Substitutions in a nanobody against a Pseudomonas DUF3509 protein

The starting design is a 124-residue nanobody (VHH) that sits across the helices and an exposed strand of a DUF3509 domain-containing protein from Pseudomonas. All structures and binding outcomes here are computed, and none has been measured.

Target: MSPERIAEILEQYLPFYECRISREADGQLTLHFDSRVTTRTHFTIPGVQPELITSEPAVRALSRALGNEFALVRAGQRRAPQVAAFGLHQGR

Starting nanobody: QVKLEESGGGLVQAGGSLRLSCAASERTSGIFGMAWFRQAPGAEREFVAVISTDDGDTYYADSVKGRFTISRDNAKVTVYLQMNNLKREDTAVYFCAVLMLRRYGGRFKLIAYWGQGTQVTVSS

Folding the sequences together gives this model.
């Protein structure tokens, strides 16, 4: 699957972001997201192993996770963290 | 470091079924998904299925859709793969993976922790 197709899928599920993908020297990928809505909102995911995003279903799962994380970052100053779907905390 | 232990692999006739299990040795924060990948001899590792840990949504490779079912135990970091109507092309080492996003600054890192793999062999 081409980087352009991966970026298209990511943008379908993250419509408020423009997605770009660049290759690192070691063959890993860097995903870049710029908000279409707010200036200076930029998220970067370096070091992505291509095998993790070689299929459309895997890209869709990643898109959901990124959308949740992007939303939490933008909202994190206004609400307390809550136990997420993970239900996991370090130590007991 | 998350340690993953897969089990349930083996030899099975075409048309048969197997259920794979993968358990994490300890809980870890930041997990967004639990997945299965597989690698046949001489091939690249390929995606099989993933389950989202926030709402339980599932995603499958086209080659296994309708035959395989991924599920998880919410009380533990454990993922299962029910494999039905197995075919010779399903022969591979199956790897469990735990998928994490970690944030630092304006960056995220996508991290996969892998199990050692369990062999599935489909005969005749």
């Amino acid at each position: 699957m081409s980087p352009e197709r991966i970026a298209e899928i990511l943008e379908q599920y993250l419509p408020f972001y423009e997605c770009r993908i660049s290759r690192e020297a070691d063959g890993q990928l860097t995903l870049h997201f710029d908000s279409r809505v707010t200036t200076r909102t930029h998220f970067t995911i370096p070091g992505v192993q291509p095998e993790l995003i070689t299929s459309e279903p895997a890209v869709r799962a990643l898109s959901r996770a990124l959308g949740n994380e992007f939303a939490l970052v933008r909202a994190g100053q206004r609400r307390a963290p809550q136990v997420a779907a993970f239900g996991l905390h370090q130590g007991r | 470091q998350v340690k993953l232990e897969e089990s349930g692999g083996g030899l099975v006739q075409a048309g048969g079924s197997l259920r794979l299990s993968c358990a994490a040795s300890e809980r870890t924060s930041g997990i967004f998904g639990m997945a299965w990948f597989r690698q046949a001899p001489g091939a690249e590792r390929e995606f099989v299925a993933v389950i989202s840990t926030d709402d339980g949504d599932t995603y499958y490779a086209d080659s296994v859709k309708g035959r395989f079912t991924i599920s998880r135990d919410n009380a533990k970091v454990t993922v299962y793969l029910q494999m039905n109507n197995l075919k010779r092309e399903d022969t591979a080492v199956y790897f469990c993976a735990v998928l994490m996003l970690r944030r630092y600054g304006g960056r995220f890192k996508l991290i996969a922790y892998w199990g050692q793999g369990t062999q599935v062999t489909v005969s005749s």

Numbering runs sequentially along each chain, not by an antibody scheme. The nanobody's CDR3 pairs backbone to backbone with target Thr44 and lays hydrophobic side chains between that strand and the helices. Two CDR2 aspartates form salt bridges with target Arg64, while framework residues cover target Leu52 and pair with target Glu51. Every substitution below is in the nanobody.

Round 1. Leu101→Lys replaces a CDR3 leucine resting on target Ala65, Leu66 and Glu69. The variant comes out far behind the starting design in the prediction. It cannot be placed reliably on the target, probably because this largely nonpolar patch tolerates a charge poorly, even with Glu69 nearby.

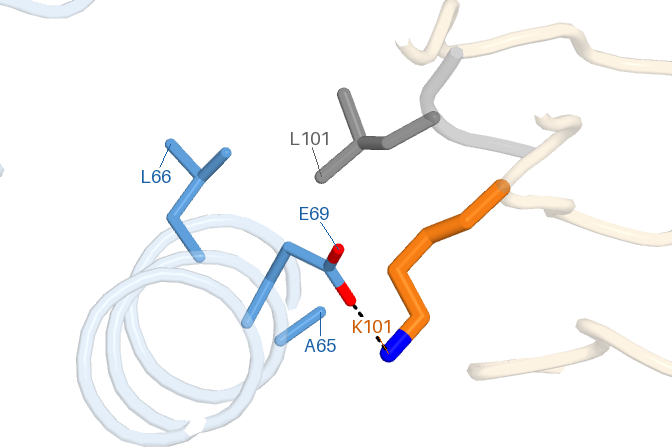
Leu101→Lys beside target Ala65, Leu66 and Glu69, with the old side chain gray, the new one orange and target residues blue. The close-ups each come from a single predicted structure, whose polar contacts are dashed; the text goes by what most predictions agree on, which may be fewer bonds.

Round 2. Tyr59→Ile changes a CDR2 ring lying along target Pro57, Arg60 and Ala61. It scores about level with the starting design, which is kept. Isoleucine covers the same residues, suggesting that nonpolar bulk matters more here than aromaticity.

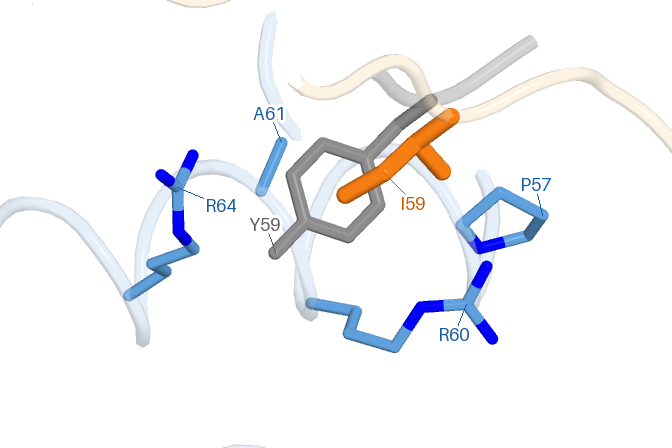
Tyr59→Ile with target Pro57, Arg60, Ala61 and Arg64.

Round 3. Tyr59→Arg swaps that same ring, on target Pro57, Arg60 and Ala61, for a positive charge. This is expected to be a weaker binder than the starting design. Its placement is uncertain, and repulsion from target Arg60 and Arg64 is a plausible cause.

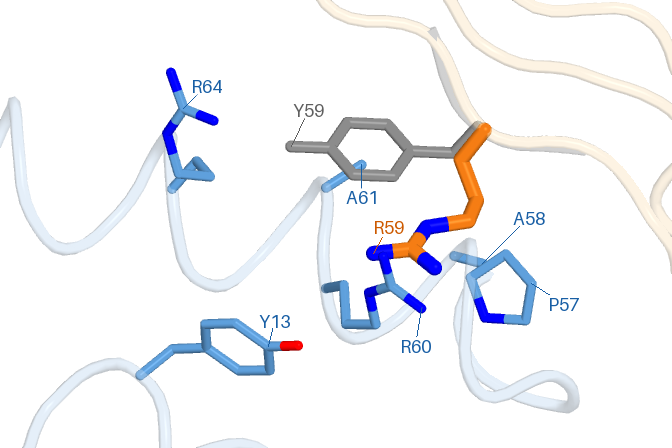
Tyr59→Arg overlaid on the earlier pose, near target Pro57, Arg60 and Arg64.

Round 4. Ser29→Phe alters a CDR1 residue with no consistent target contact. It comes out far ahead in the prediction and becomes the best design so far. The phenylalanine makes no lasting contact either, so the interface does not explain the gain.

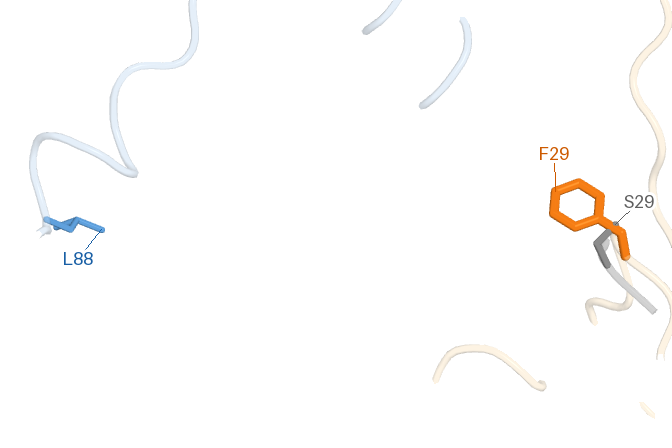
Ser29→Phe with target Leu88.

Round 5. Lys109→Thr shortens a CDR3 residue that only grazes target Ile45. The result scores far below the best design so far. Threonine has no regular target contact, while nanobody Phe108 picks up target Ile45 and nanobody Phe47 leaves target Ala58. A short, branched side chain may distort the loop, though the contacts say little.

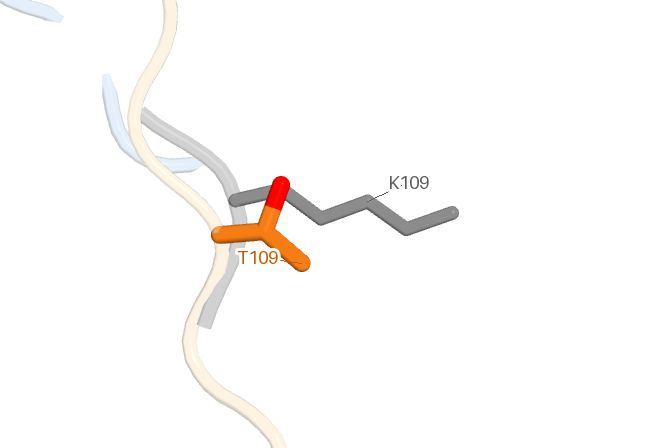
Lys109→Thr, with no target residue near enough to show.

Round 6. Ala112→Thr enlarges a CDR3 residue sitting against target Leu52. A much weaker binder than the best design so far is expected. Threonine hardly reaches that leucine, and both the salt bridge from nanobody Arg45 to target Glu51 and the backbone bond from nanobody Gly106 to target Thr44 disappear. Its polar branch probably disturbs a close fit.

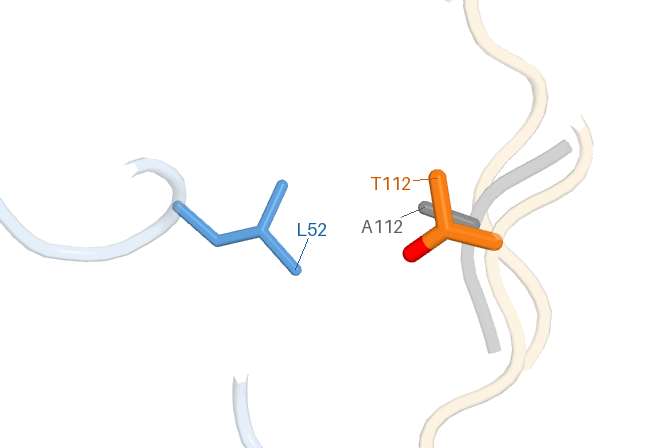
Ala112→Thr beside target Leu52.

Round 7. Ala112→Arg puts a long, charged chain in place of the same methyl group on target Leu52. In the prediction it falls far behind the best design so far. No dependable pose emerges, consistent with a charge being unwelcome against this hydrophobic residue.

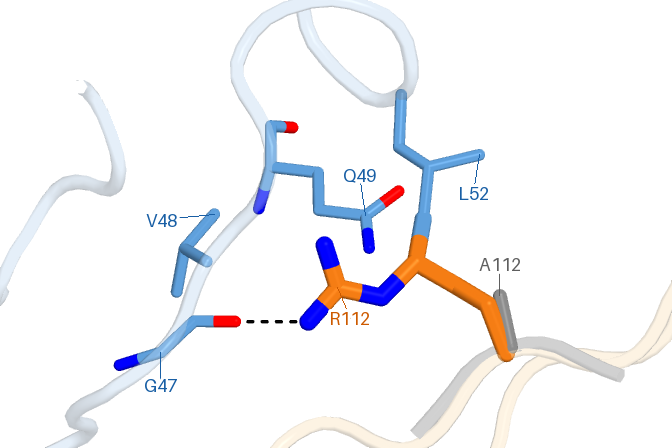
Ala112→Arg near target Val48, Gln49 and Leu52.

Round 8. Leu110→Ile reshapes a CDR3 side chain nestled among target Val48, Leu52 and Leu62. It scores far below the best design so far. Isoleucine keeps Val48 and Leu62 but trades Leu52 for Ile45, and nanobody Phe37 also loses target Leu52. The pocket appears to read shape as well as hydrophobicity.

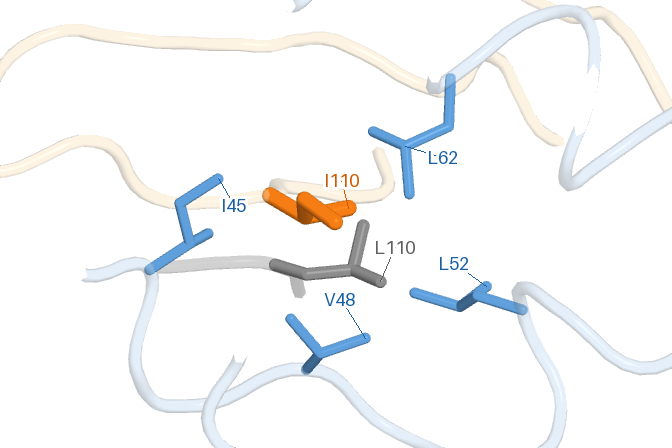
Leu110→Ile among target Ile45, Val48, Leu52 and Leu62.

Round 9. Val50→Ala trims a CDR2 residue that brushes target Ala61. Against the best design so far, it comes out far behind in the prediction. The light contact remains, but nanobody Phe32, Phe47 and Asp54 lose target Leu62, Ser55 and Asn68, respectively. Valine may brace the residues around it.

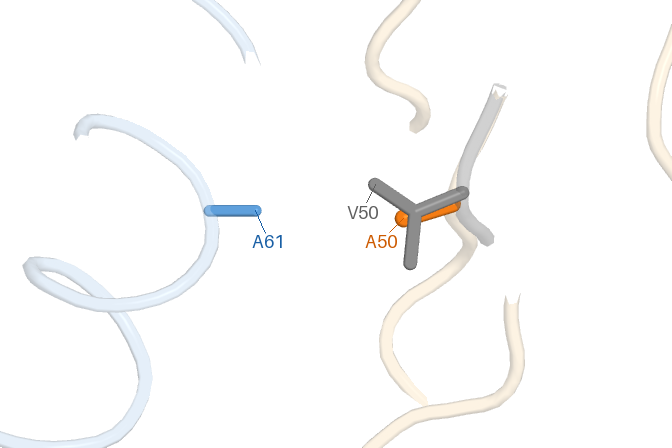
Val50→Ala beside target Ala61.

Round 10. Asp54→Glu/Phe108→Tyr changes a CDR2 residue hydrogen-bonded to target Asn68 and a CDR3 ring lying on target Phe43, Glu69 and Phe70. The pair scores far below the best design so far. The nanobody shifts, Glu54 only skims Asn68, and the salt bridge to target Glu51 breaks, although Tyr108 keeps the old contacts and adds target Ile45. Either the longer acid or the added hydroxyl could be responsible.

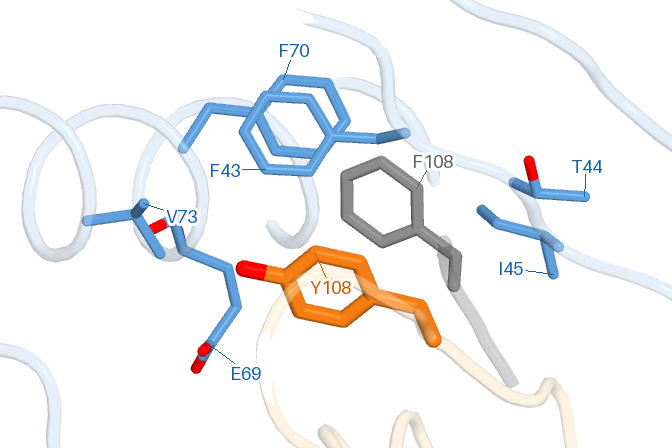
Phe108→Tyr near target Phe43, Ile45, Glu69 and Phe70, with the old binder overlaid on the new pose.

Round 11. Leu101→Ser shrinks the side chain covering target Ala65 and Leu66. It is expected to bind much more weakly than the best design so far. As with lysine, the pose is unreliable, which suggests this helix face needs nonpolar cover.

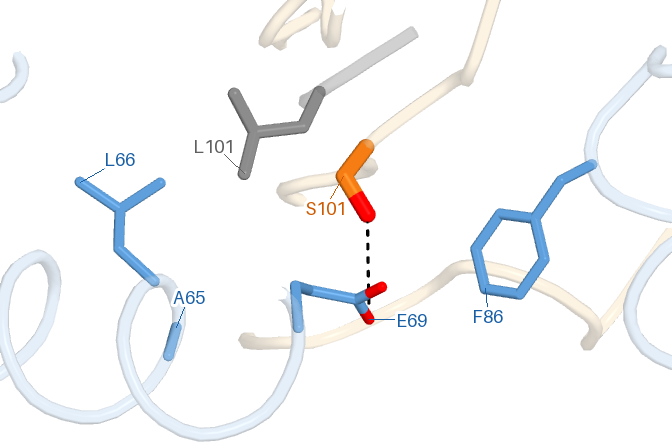
Leu101→Ser near target Ala65, Leu66 and Glu69.

Round 12. Ser52→Leu changes a CDR2 residue that has no stable hold on the target. It scores above the best design so far and takes its place. The new leucine lies against target Arg64, which also gains a salt bridge from nanobody Asp54 and a hydrogen bond from nanobody Tyr59. Leucine may steady the arginine for those partners, outweighing lost contacts with target Leu62 and Ser55.

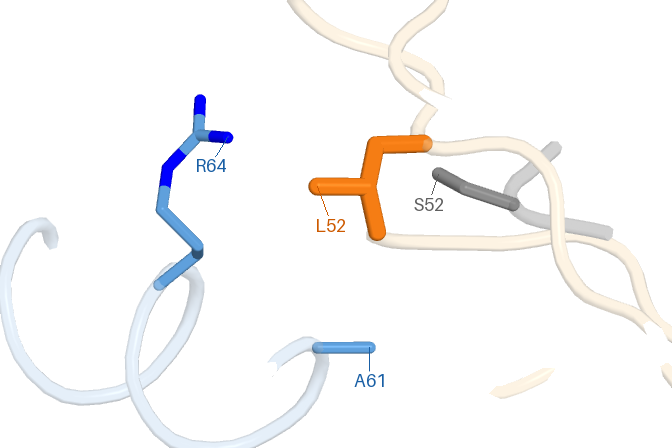
Nanobody Ser52→Leu with target Ala61 and Arg64.

Round 13. Gly106→Asn/Arg107→Thr alters two CDR3 neighbors: the glycine now only lightly touches target His42, Phe43 and Thr44, and the arginine rests on target Pro46. The pair comes out ahead of the best design so far in the prediction, and both are carried forward. Asn106 hydrogen-bonds to the backbones of His42 and Thr44 and leans on Phe43, Thr107 keeps Pro46, and nanobody Phe47 regains target Ser55. Firmer strand pairing is a likely reason, but neither substitution can be credited alone.

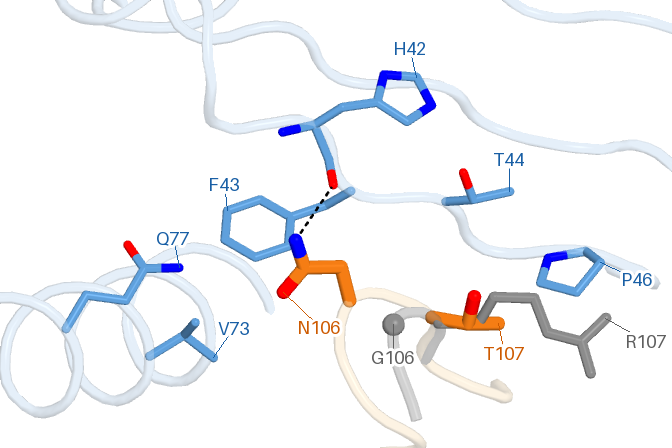
Gly106→Asn/Arg107→Thr along target His42, Phe43, Thr44 and Pro46.

Round 14. Asn106→Phe/Lys109→Met replaces the asparagine bound to target His42, Phe43 and Thr44, and a lysine now just touching target Pro46. The prediction puts it roughly even with the best design so far, so neither is kept. Phe106 loses the His42 bond but retains the other contacts and reaches target Val73 and Gln77, while Met109 settles on Pro46. Added packing may offset the lost bond.

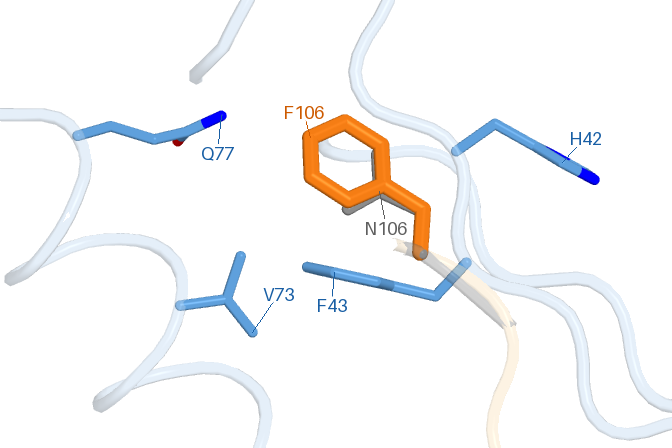
Asn106→Phe with target His42, Phe43, Val73 and Gln77.

Round 15. Leu101→His/Phe108→Val changes the leucine on target Ala65 and Leu66 and the ring on target Phe43, Glu69 and Phe70. This scores far below the best design so far. The pose moves: His101 hydrogen-bonds to Glu69 but leaves Ala65 and Leu66, and Val108 reaches target Ile45 but neither phenylalanine. New polar contacts apparently cannot replace the hydrophobic ones, though the blame cannot be divided.

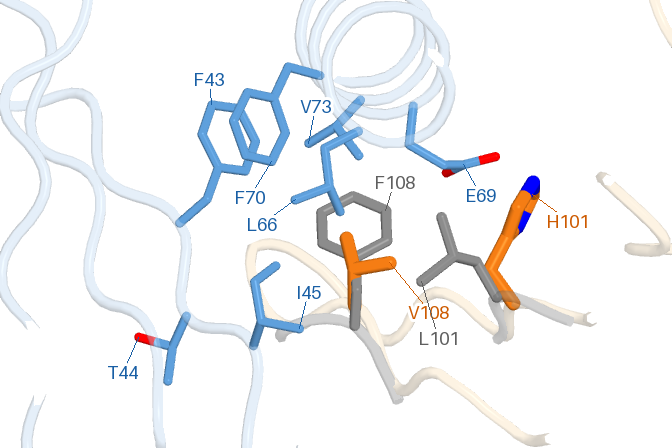
Leu101→His/Phe108→Val near target Phe43, Leu66, Glu69 and Phe70.

Round 16. Asp57→Ser removes one of CDR2's salt bridges to target Arg64. Expected binding is about the same as for the best design so far, which stays. Serine hydrogen-bonds to Arg64 instead, and nanobody Asp54 and Asp55 probably supply enough charge.

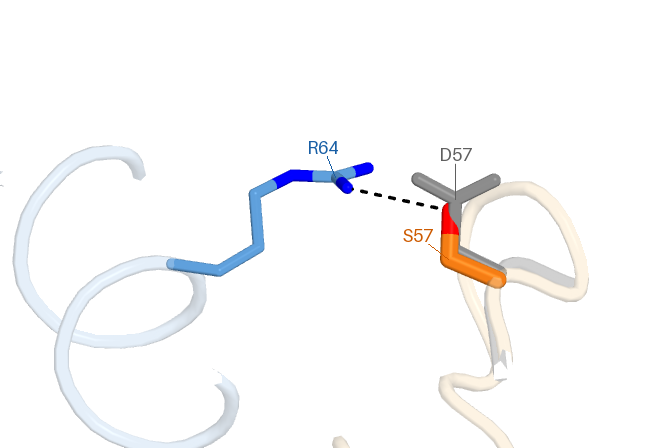
Asp57→Ser beside target Arg64.

Round 17. Phe108→Glu puts an acid in place of the ring on target Phe43, Glu69 and Phe70. It comes out far behind the best design so far in the prediction. Glu108 loses both phenylalanines and sits near the like charge of Glu69, while the nanobody shifts and its Asn106 leaves target Phe43 and Thr44. Lost aromatic packing and repulsion likely both contribute.

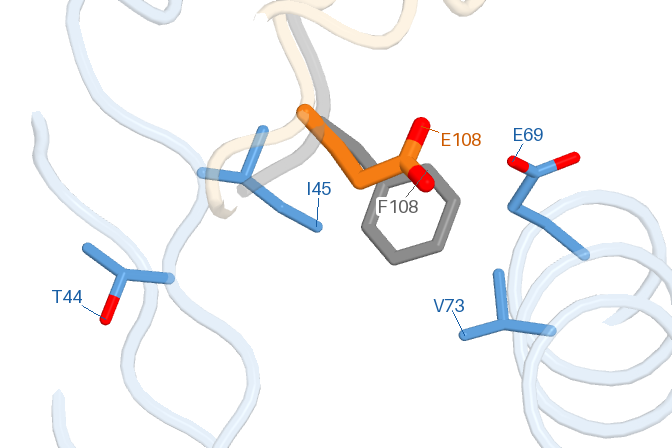
Phe108→Glu near target Thr44, Ile45 and Glu69, with the old binder overlaid on the new pose.

Round 18. Tyr59→Ser removes the ring that covers target Pro57, Arg60 and Ala61 and now hydrogen-bonds to target Arg64. The variant scores below the best design so far. Serine keeps Pro57 and hydrogen-bonds to Arg60, but gives up Ala61 and Arg64. Since isoleucine was tolerated, the missing nonpolar surface is the likelier cost.

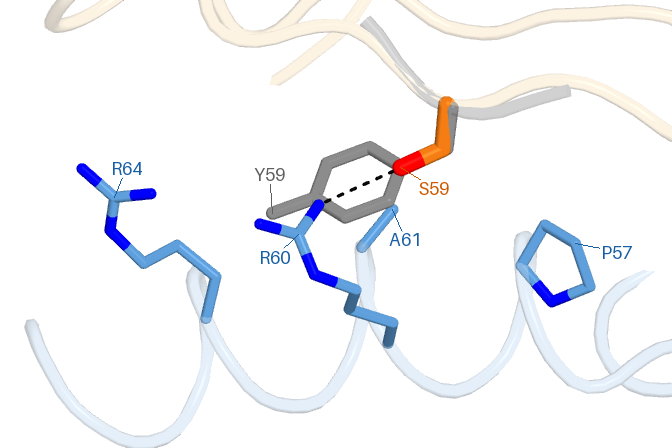
Tyr59→Ser with target Pro57, Arg60, Ala61 and Arg64.

Round 19. Ala112→Tyr brings a ring to the small residue against target Leu52. It is expected to be a weaker binder than the best design so far. Tyrosine touches target Gln49 and Leu52, but the nanobody shifts and loses target Glu51 and Ser55. The penalty is smaller than with threonine or arginine, perhaps because the ring recovers some packing.

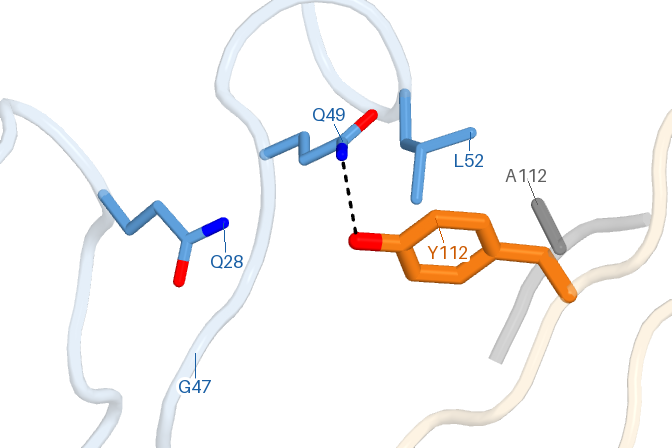
Ala112→Tyr near target Gln49 and Leu52.

The overall best design is the one from round 13, carrying Ser29→Phe/Ser52→Leu/Gly106→Asn/Arg107→Thr. It scores far above the starting design, and its interface is modelled with confidence.

Final nanobody: QVKLEESGGGLVQAGGSLRLSCAASERTFGIFGMAWFRQAPGAEREFVAVILTDDGDTYYADSVKGRFTISRDNAKVTVYLQMNNLKREDTAVYFCAVLMLRRYGNTFKLIAYWGQGTQVTVSS

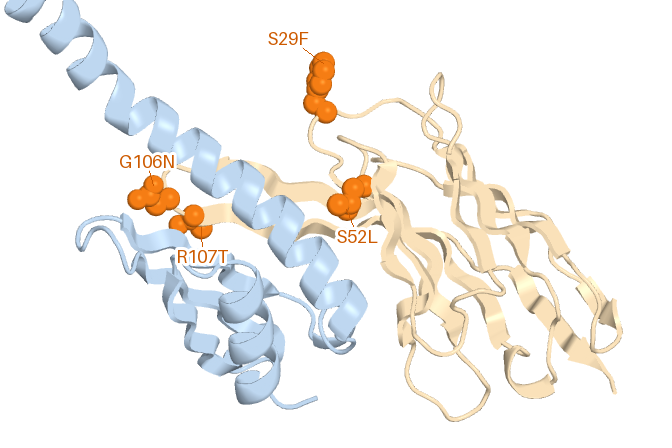
The whole final complex, with the target pale blue, the nanobody pale orange and side chains that differ from the start as orange spheres.

For this target, the predictions favor well-fitted hydrophobic side chains in the nanobody's CDR3: Leu101 on target Ala65 and Leu66, Phe108 against target Phe43 and Phe70, Leu110 among target Val48, Leu52 and Leu62, and a small Ala112 on target Leu52. They also favor backbone pairing with target Thr44, as in the Asn106/Thr107 loop. In CDR2, they favor surrounding target Arg64 with acids and a leucine at nanobody position 52, with nonpolar bulk at 59 and either aspartate or serine at 57. Nanobody Phe29, Val50 and a long side chain at 109 appear to help despite little direct contact. What the predictions disfavor is charge or small polar groups on the hydrophobic patches, positive charge beside target Arg60 and Arg64, an acid beside target Glu69, and reshaping the side chains that meet target Leu52.